The target is a VOC domain-containing protein. Its binding site spans a helix and neighboring strands and loops, where charged side chains surround a hydrophobic patch.

Target sequence: MAAPRSLFHLAYHVRDLNVSRQFYKSVLGCREGRSTDTWVDFDFFGHQISLHLGEPFKTTNTGKVGDHMVPMPHLGVILEYPEWRSLADRLIDAKTEFVMEPQIRFEGQPGEQYTMFFRDPSGNPIEVKGFKDLATVYNA

The starting design, a 63-residue minibinder: GLTPAEQFLLYFRNALESAKRNGSYTKDEARFMLKVFKHIAERKKYEGLTLEQLEEIFEEIWG

The two are predicted to dock like this:
């Protein structure tokens, strides 16, 4: 028998479901799930997010990441490098204005990672990390 | 001191040289770094900064 697995789930507000559908499907490459007039589910890189019509949560630029102050809270996902790179290419081609441009962190060190930080159309802050080997996510 | 354009070009050069010293970068990954810096350059539009300058630095170090 296959071992049970769990998926992460996160719900948050967006200002416009159709604008959000276009971004999450066409730019992020997420598959749409069930929906109603007021919410839509997405397969977010193997996890479930639910986008609800409403006023987005507030953030403050209080997270210190290197020399940047990033929005808190934020959501994200960690991808294998080829998938991270493909997404970064699509975001650049879509003329995305990044909070943190696609870049490497901890270069040449254990836990070397790629990252980028952007906002969805409702201003929700998203960080996507990339690793050439996911076994190294917690290395230092 | 350096102008914003000169500072940006210096940052790009240093990033490419560091990536080459790292030994874990491929030329394709370095070319992606060029793509990112071009994207930033097109958005920032620092006076005196051209995409050709970025291309020249890339070719010097990774060409």
């Amino acid at each position: 028998m296959a071992a049970p697995r769990s998926l992460f789930h996160l719900a948050y507000h967006v200002r416009d479901l159709n604008v959000s559908r276009q971004f999450y499907k066409s730019v992020l490459g997420c598959r749409e799930g069930r929906s109603t007039d007021t919410w839509v589910d997405f397969d977010f890189f193997g996890h479930q997010i639910s986008l609800h019509l409403g006023e987005p949560f507030k953030t403050t630029n209080t997270g210190k990441v290197g020399d940047h102050m990033v929005p808190m809270p934020h959501l994200g996902v960690i991808l294998e490098y080829p998938e991270w790179r493909s997404l970064a290419d699509r975001l650049i081609d879509a003329k995305t204005e990044f909070v943190m441009e696609p870049q490497i962190r901890f270069e040449g060190q254990p836990g070397e990672q790629y990252t980028m930080f952007f906002r969805d159309p409702s201003g929700n802050p998203i960080e996507v990390k990339g690793f050439k080997d996911l076994a190294t996510v917690y290395n230092a | 001191g350096l102008t914003p354009a000169e500072q940006f070009l210096l940052y790009f050069r240093n990033a490419l040289e560091s990536a080459k010293r790292n030994g874990s970068y491929t030329k394709d990954e370095a070319r992606f770094m060029l793509k990112v810096f071009k994207h930033i350059a097109e958005r920032k539009k620092y006076e005196g900064l051209t995409l050709e300058q970025l291309e020249e630095i890339f070719e010097e170090i990774w060409g």

The binder's second helix lies across the patch around target I92 and P102, while its first helix and connecting loop reach toward target E107 and E112. All structures and changes in binding here are predictions, not measurements. Each mutant makes substitutions in the best design so far and is compared with it.

## Mutant 1: E29Y/R43P

Problem: Binder E29 forms a salt bridge with target K132, and R43 pairs with target E97 and E101. What happens with tyrosine and proline in their places?

Solution: Computed binding goes down sharply, and no reliable pose emerges. Lost charge pairs and a proline disturbing the helix could both contribute.

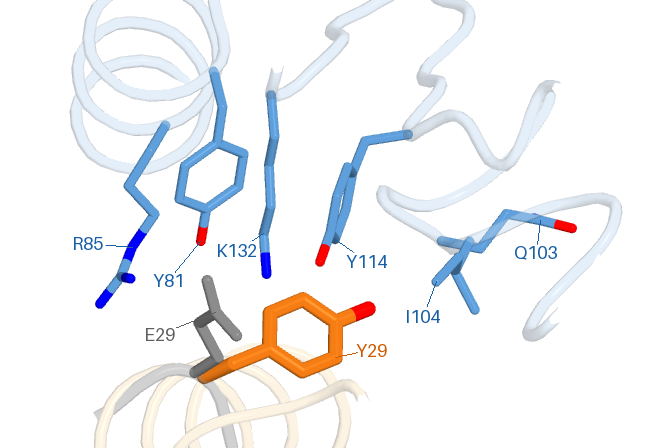
E29Y laid onto the earlier pose near target Y81 and K132, with the old side chain gray, the new one orange and target residues blue. Only one of the repeated predictions is pictured each time, with dashes for its possible hydrogen bonds; some don't hold up in repeat predictions, and the text doesn't count them.

## Mutant 2: D28E/E29D

Problem: Binder D28 pairs with target R85, and E29 with target K132. Can the two acids trade lengths?

Solution: The modelled interaction gets weaker, and the binder's placement is uncertain. Charge is unchanged, so reach probably matters.

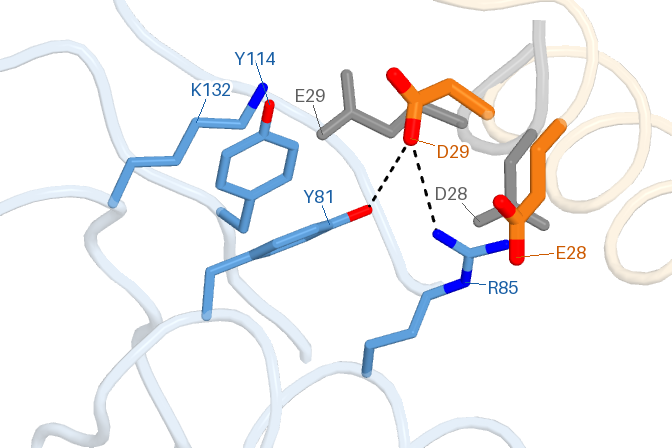
D28E/E29D beside target R85 and K132.

## Mutant 3: D28W/F32Y

Problem: Binder D28 pairs with target R85, while F32 nestles among target W84, R85, A88, D89, I92 and P102. How do larger side chains fare?

Solution: This mutant scores far below the start and has no dependable pose. Tryptophan removes a charge, and tyrosine may push a hydroxyl into a largely nonpolar pocket.

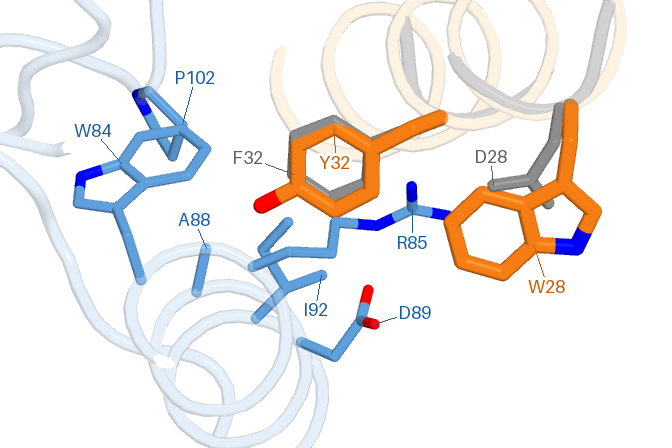
D28W/F32Y laid onto the earlier pose near target W84, R85 and I92.

## Mutant 4: Y25L/K35N

Problem: Binder loop residue Y25 rests on target I104 and E107; K35 lies against target I92 and pairs with D89 and D93. What do smaller residues do here?

Solution: They are expected to reduce affinity. The bound arrangement is unresolved, but a short, neutral asparagine cannot replace lysine's salt bridges, which may contribute.

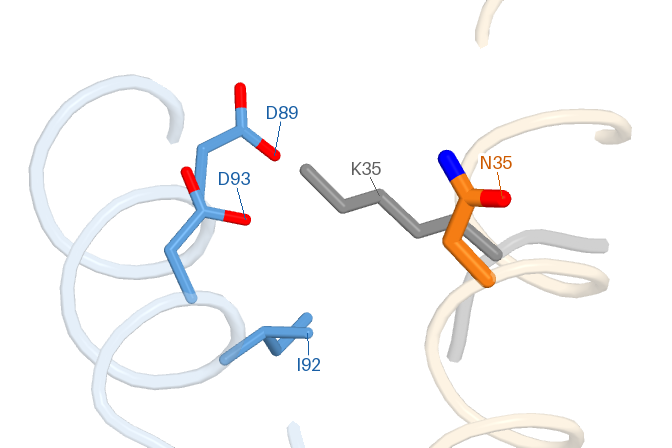
K35N near target D89, I92 and D93.

## Mutant 5: E29M/F32M

Problem: Binder E29 pairs with target K132, and F32 fills the pocket beside target W84. Can flexible methionines stand in?

Solution: Computed binding goes down, with no trustworthy pose. Methionine offers neither a charge nor a flat ring, and either absence could matter.

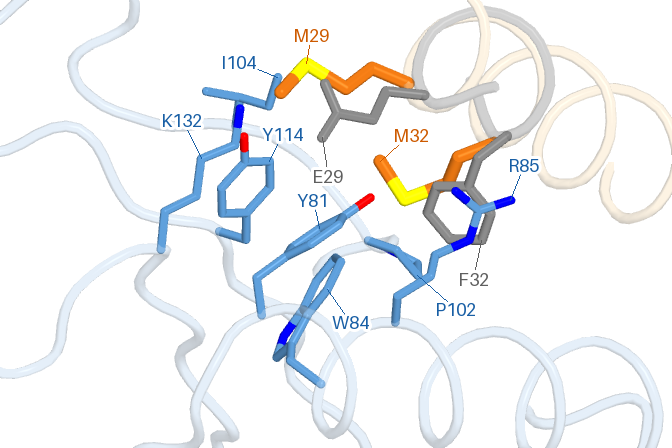
E29M/F32M near target W84, P102 and K132.

## Mutant 6: E29R/H39F

Problem: Binder E29 pairs with target K132. Binder H39 touches target I92, K95 and F98 and hydrogen bonds to the T96 backbone. What follows from arginine and phenylalanine?

Solution: The modelled interaction gets much weaker, and the binder cannot be placed reliably. Arginine may repel target K132, while phenylalanine cannot make histidine's hydrogen bond.

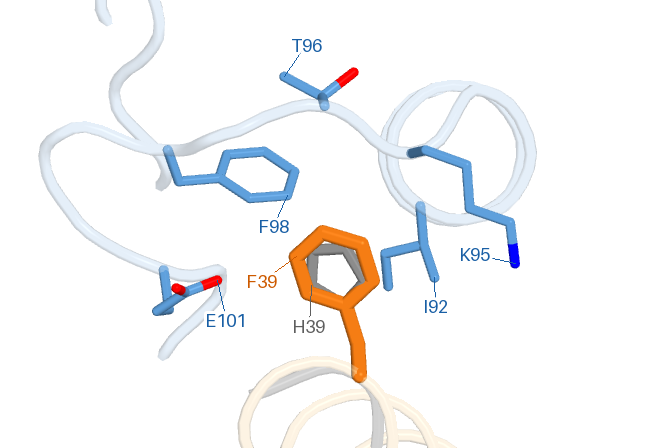
H39F laid onto the earlier pose near target I92, T96 and F98.

## Mutant 7: E29K/F32M

Problem: Binder F32, in the pocket by target W84, again becomes methionine. What if E29, the partner of target K132, also becomes lysine?

Solution: The result is expected to be a weaker binder than the start. Its pose is uncertain, but the missing acid and ring are plausible causes.

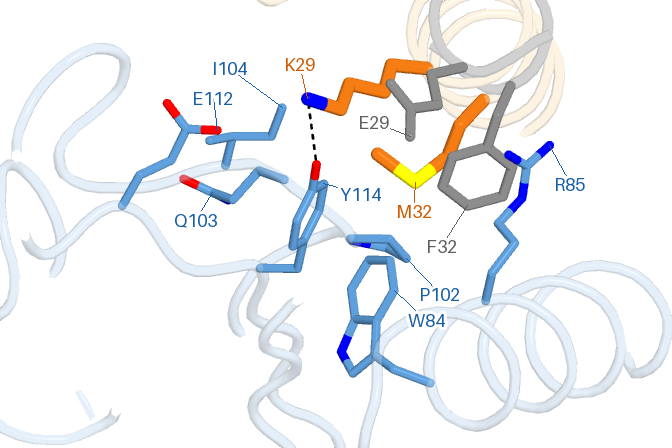
E29K/F32M near target W84, P102 and Q103.

## Mutant 8: A19M/N22H

Problem: On the binder's first helix, A19 has a backbone hydrogen bond with target E107, and N22 hydrogen bonds to target E112. How does added bulk play out?

Solution: Computed binding goes up sharply, and both substitutions carry forward. M19 keeps the backbone bond, while H22 hydrogen bonds to target E107 and lies against E107 and G108. Binder Y25 now touches and hydrogen bonds to target E112. A closer fit to this target loop is the likely reason, though neither substitution can be credited alone.

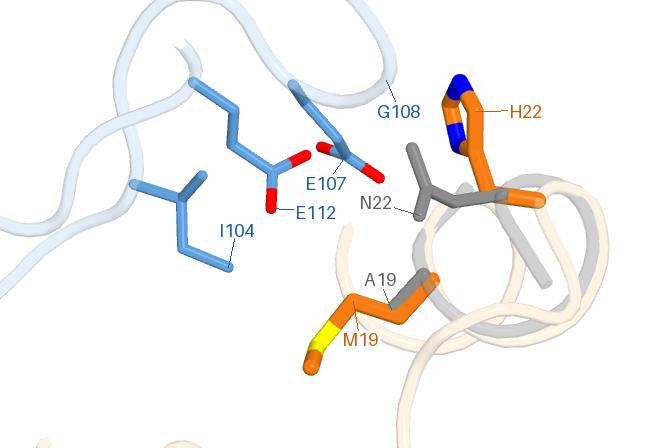
A19M/N22H beside target I104, E107, G108 and E112.

## Mutant 9: H22Q/R43Y

Problem: Binder H22 contacts target E107 and G108, and R43 forms a salt bridge with target E97. What do glutamine and tyrosine change?

Solution: Computed binding holds about level, and neither is kept. Q22 still touches target E107. Y43 rests on target E97 and hydrogen bonds to the F98 backbone, while binder V36 gains contact with target E101. These contacts may offset those lost.

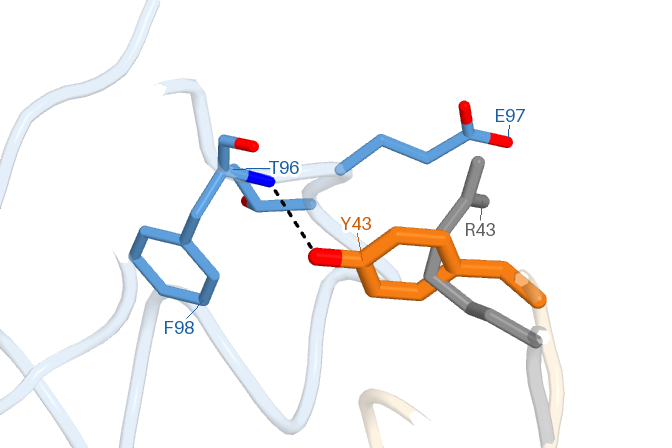
R43Y beside target T96, E97 and F98.

## Mutant 10: E29K/R43E

Problem: Binder E29 and R43 complement target K132 and E97, respectively. What if both binder charges are reversed?

Solution: The mutant scores far below the best design so far and docks differently. K29 hydrogen bonds to target Q103, and E43 sits near the like-charged target D89. Mismatched charges probably disfavor the original arrangement.

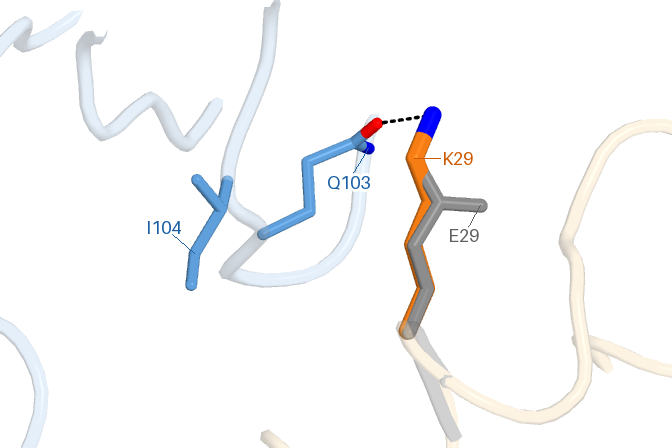
E29K near target Q103 and I104, with the old binder laid onto the new pose.

## Mutant 11: Y11K/S24T

Problem: Binder Y11, on the first helix, has no consistent target contact, and loop residue S24 only grazes target K132. What effect do lysine and threonine have?

Solution: The pair is expected to enhance affinity and carries forward. Contacts at both positions are essentially unchanged, so they do not explain the gain.

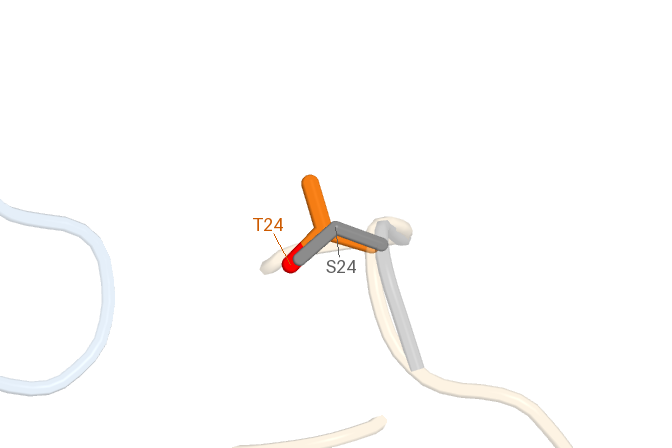
S24T, with no target residue close enough to be drawn.

## Mutant 12: K11Q/Y25A

Problem: Binder K11 makes no lasting contact, whereas Y25 lies against target I104, E107 and E112, hydrogen bonding to E112. What happens with glutamine and alanine?

Solution: The modelled interaction stays about the same, and neither is kept. A25 merely brushes target K132, but binder M19 gains contacts with target I104 and E107, and binder T24 hydrogen bonds to target E112. These neighbors may compensate for the missing ring.

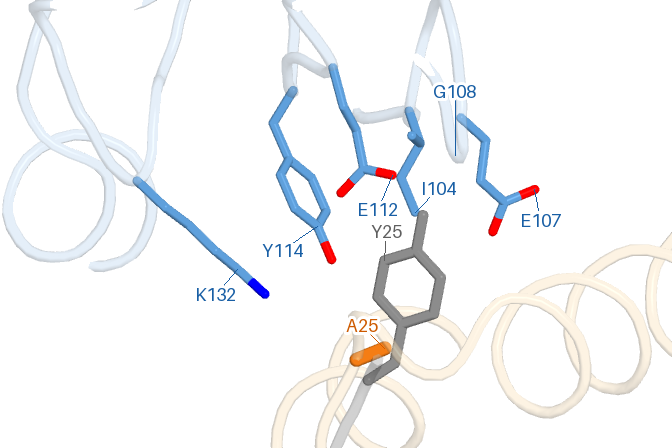
Y25A near target I104, E107, E112 and K132.

## Mutant 13: F32E/E42W

Problem: Binder F32 sits among target W84, A88, I92 and P102, while E42 skims target K95. What if the first becomes acidic and the second aromatic?

Solution: Computed binding goes down steeply, leaving no credible pose. Placing a charge in the hydrophobic pocket is the likeliest cost, although W42 may contribute.

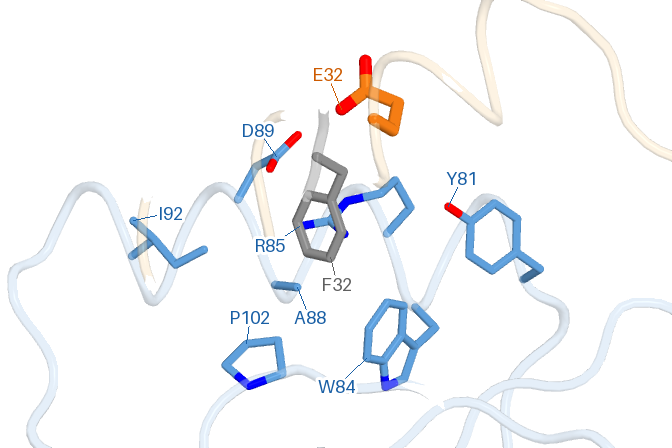
F32E among target W84, A88, I92 and P102.

## Mutant 14: D28E/E29D

Problem: Binder D28 pairs with target R85, and E29 now engages target Y114 as well as K132. How does exchanging the acids fare in this background?

Solution: It scores below the best design so far. E28 has a backbone hydrogen bond with target R85 in place of the salt bridge. D29 keeps target K132 but hydrogen bonds to Y81 instead of Y114. Side-chain length again seems to matter.

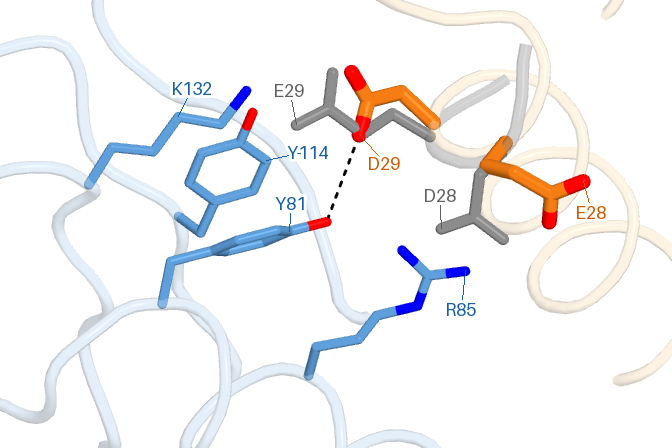
D28E/E29D beside target Y81, R85, Y114 and K132.

## Mutant 15: D28L/F32S

Problem: Binder D28 pairs with target R85, next to the pocket holding binder F32. What do a nonpolar leucine and a small, polar serine do?

Solution: This is expected to be a much weaker binder, and its placement is unclear. Serine probably leaves the pocket unfilled, while leucine cannot form a salt bridge.

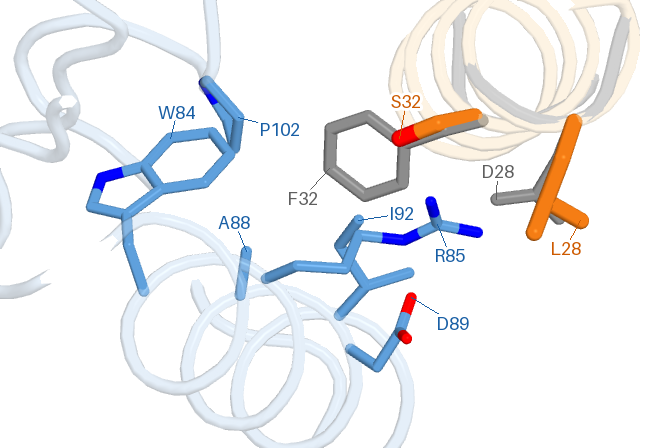
D28L/F32S laid onto the earlier pose near target W84, R85 and I92.

## Mutant 16: Y25S/K35R

Problem: Binder Y25 contacts target I104, E107 and E112, while K35 touches target I92 and bridges D89 and D93. How do serine and arginine compare?

Solution: The modelled interaction gets stronger, and both carry forward. R35 retains lysine's contacts, adding packing against target D89 and a hydrogen bond to its backbone. S25 makes only glancing contacts, while binder M19 and T24 gain the same ones seen with Y25A. Since that mutant scored about level, arginine's broad charged group may supply the gain, though it is not tested alone.

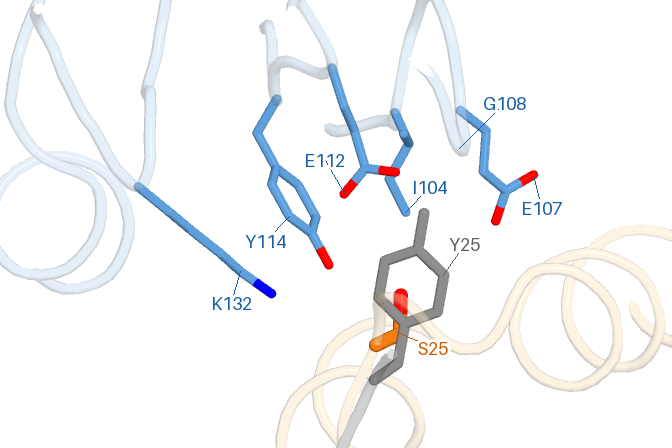
Y25S near target I104, E107, Y114 and K132.

## Mutant 17: E29D/M33Q

Problem: Binder E29 rests on target Y81 and pairs with K132; M33 lightly touches target P102, Q103 and Y114. What comes of a shorter acid and a polar glutamine?

Solution: Computed binding goes down. Yet D29 keeps those partners and adds a hydrogen bond to target Y81 and a salt bridge to target R85, while Q33 brushes target P102 and Q103. The contacts offer no clear explanation.

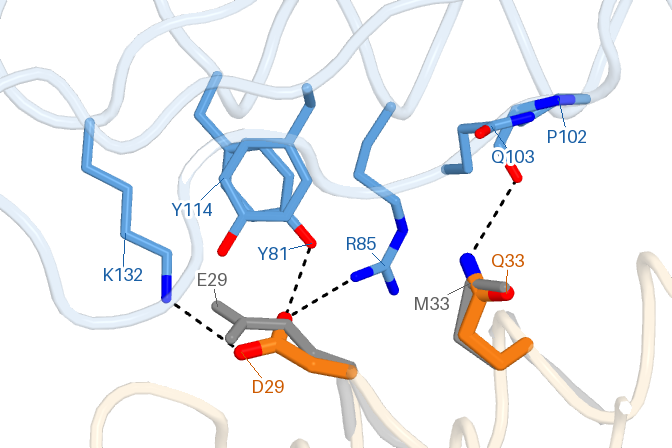
E29D/M33Q near target Y81, R85, P102 and K132.

## Mutant 18: H22Q/E29I

Problem: Binder H22 lies against target E107 and G108, and E29 engages target Y81 and K132. What is the effect of glutamine and isoleucine?

Solution: They are expected to reduce affinity greatly, and no reliable pose emerges. H22Q was tolerated alongside R43Y, which points toward the loss of E29 as the larger cost.

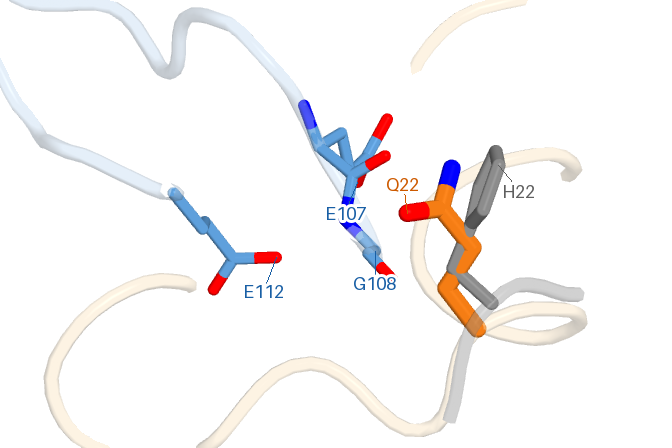
H22Q laid onto the earlier pose near target E107, G108 and E112.

## What the target wants

The best design overall is mutant 16, which carries Y11K/A19M/N22H/S24T/Y25S/K35R. It scores far above the start and has a confidently predicted interface.

Its sequence: GLTPAEQFLLKFRNALESMKRHGTSTKDEARFMLRVFKHIAERKKYEGLTLEQLEEIFEEIWG

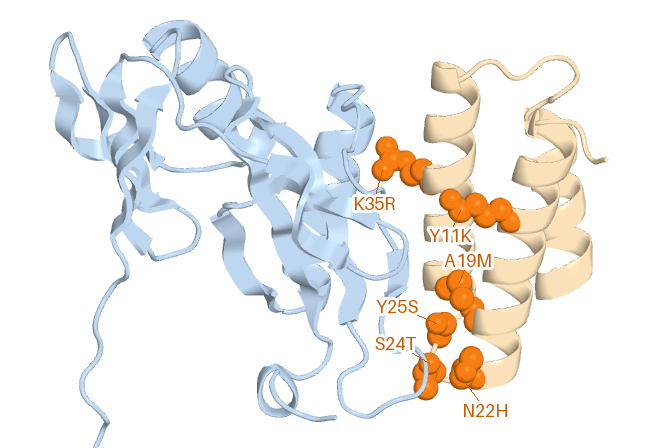
The whole final complex, with the target pale blue, the binder pale orange and side chains that differ from the start as orange spheres.

The predictions favor a second helix with a hydrophobic anchor and matching charges around it. Binder F32 fills the pocket by target W84, A88, I92 and P102, and binder V36, H39 and I40 extend the packing. Binder D28 and E29 meet target R85 and K132, while binder R35 meets target D89 and D93. Binder R43 pairs with target E97, though tyrosine appears tolerable there.

On the first helix and loop, the favored combination puts M19 against target I104, H22 against target E107 and G108, and T24 within hydrogen-bonding reach of target E112. Binder position 25 can be small.

The predictions argue against replacing binder F32, or removing, reversing or resizing the acids at 28 and 29. Every mutant that does so scores lower, although each carries two substitutions, so the cost of any single one remains an inference.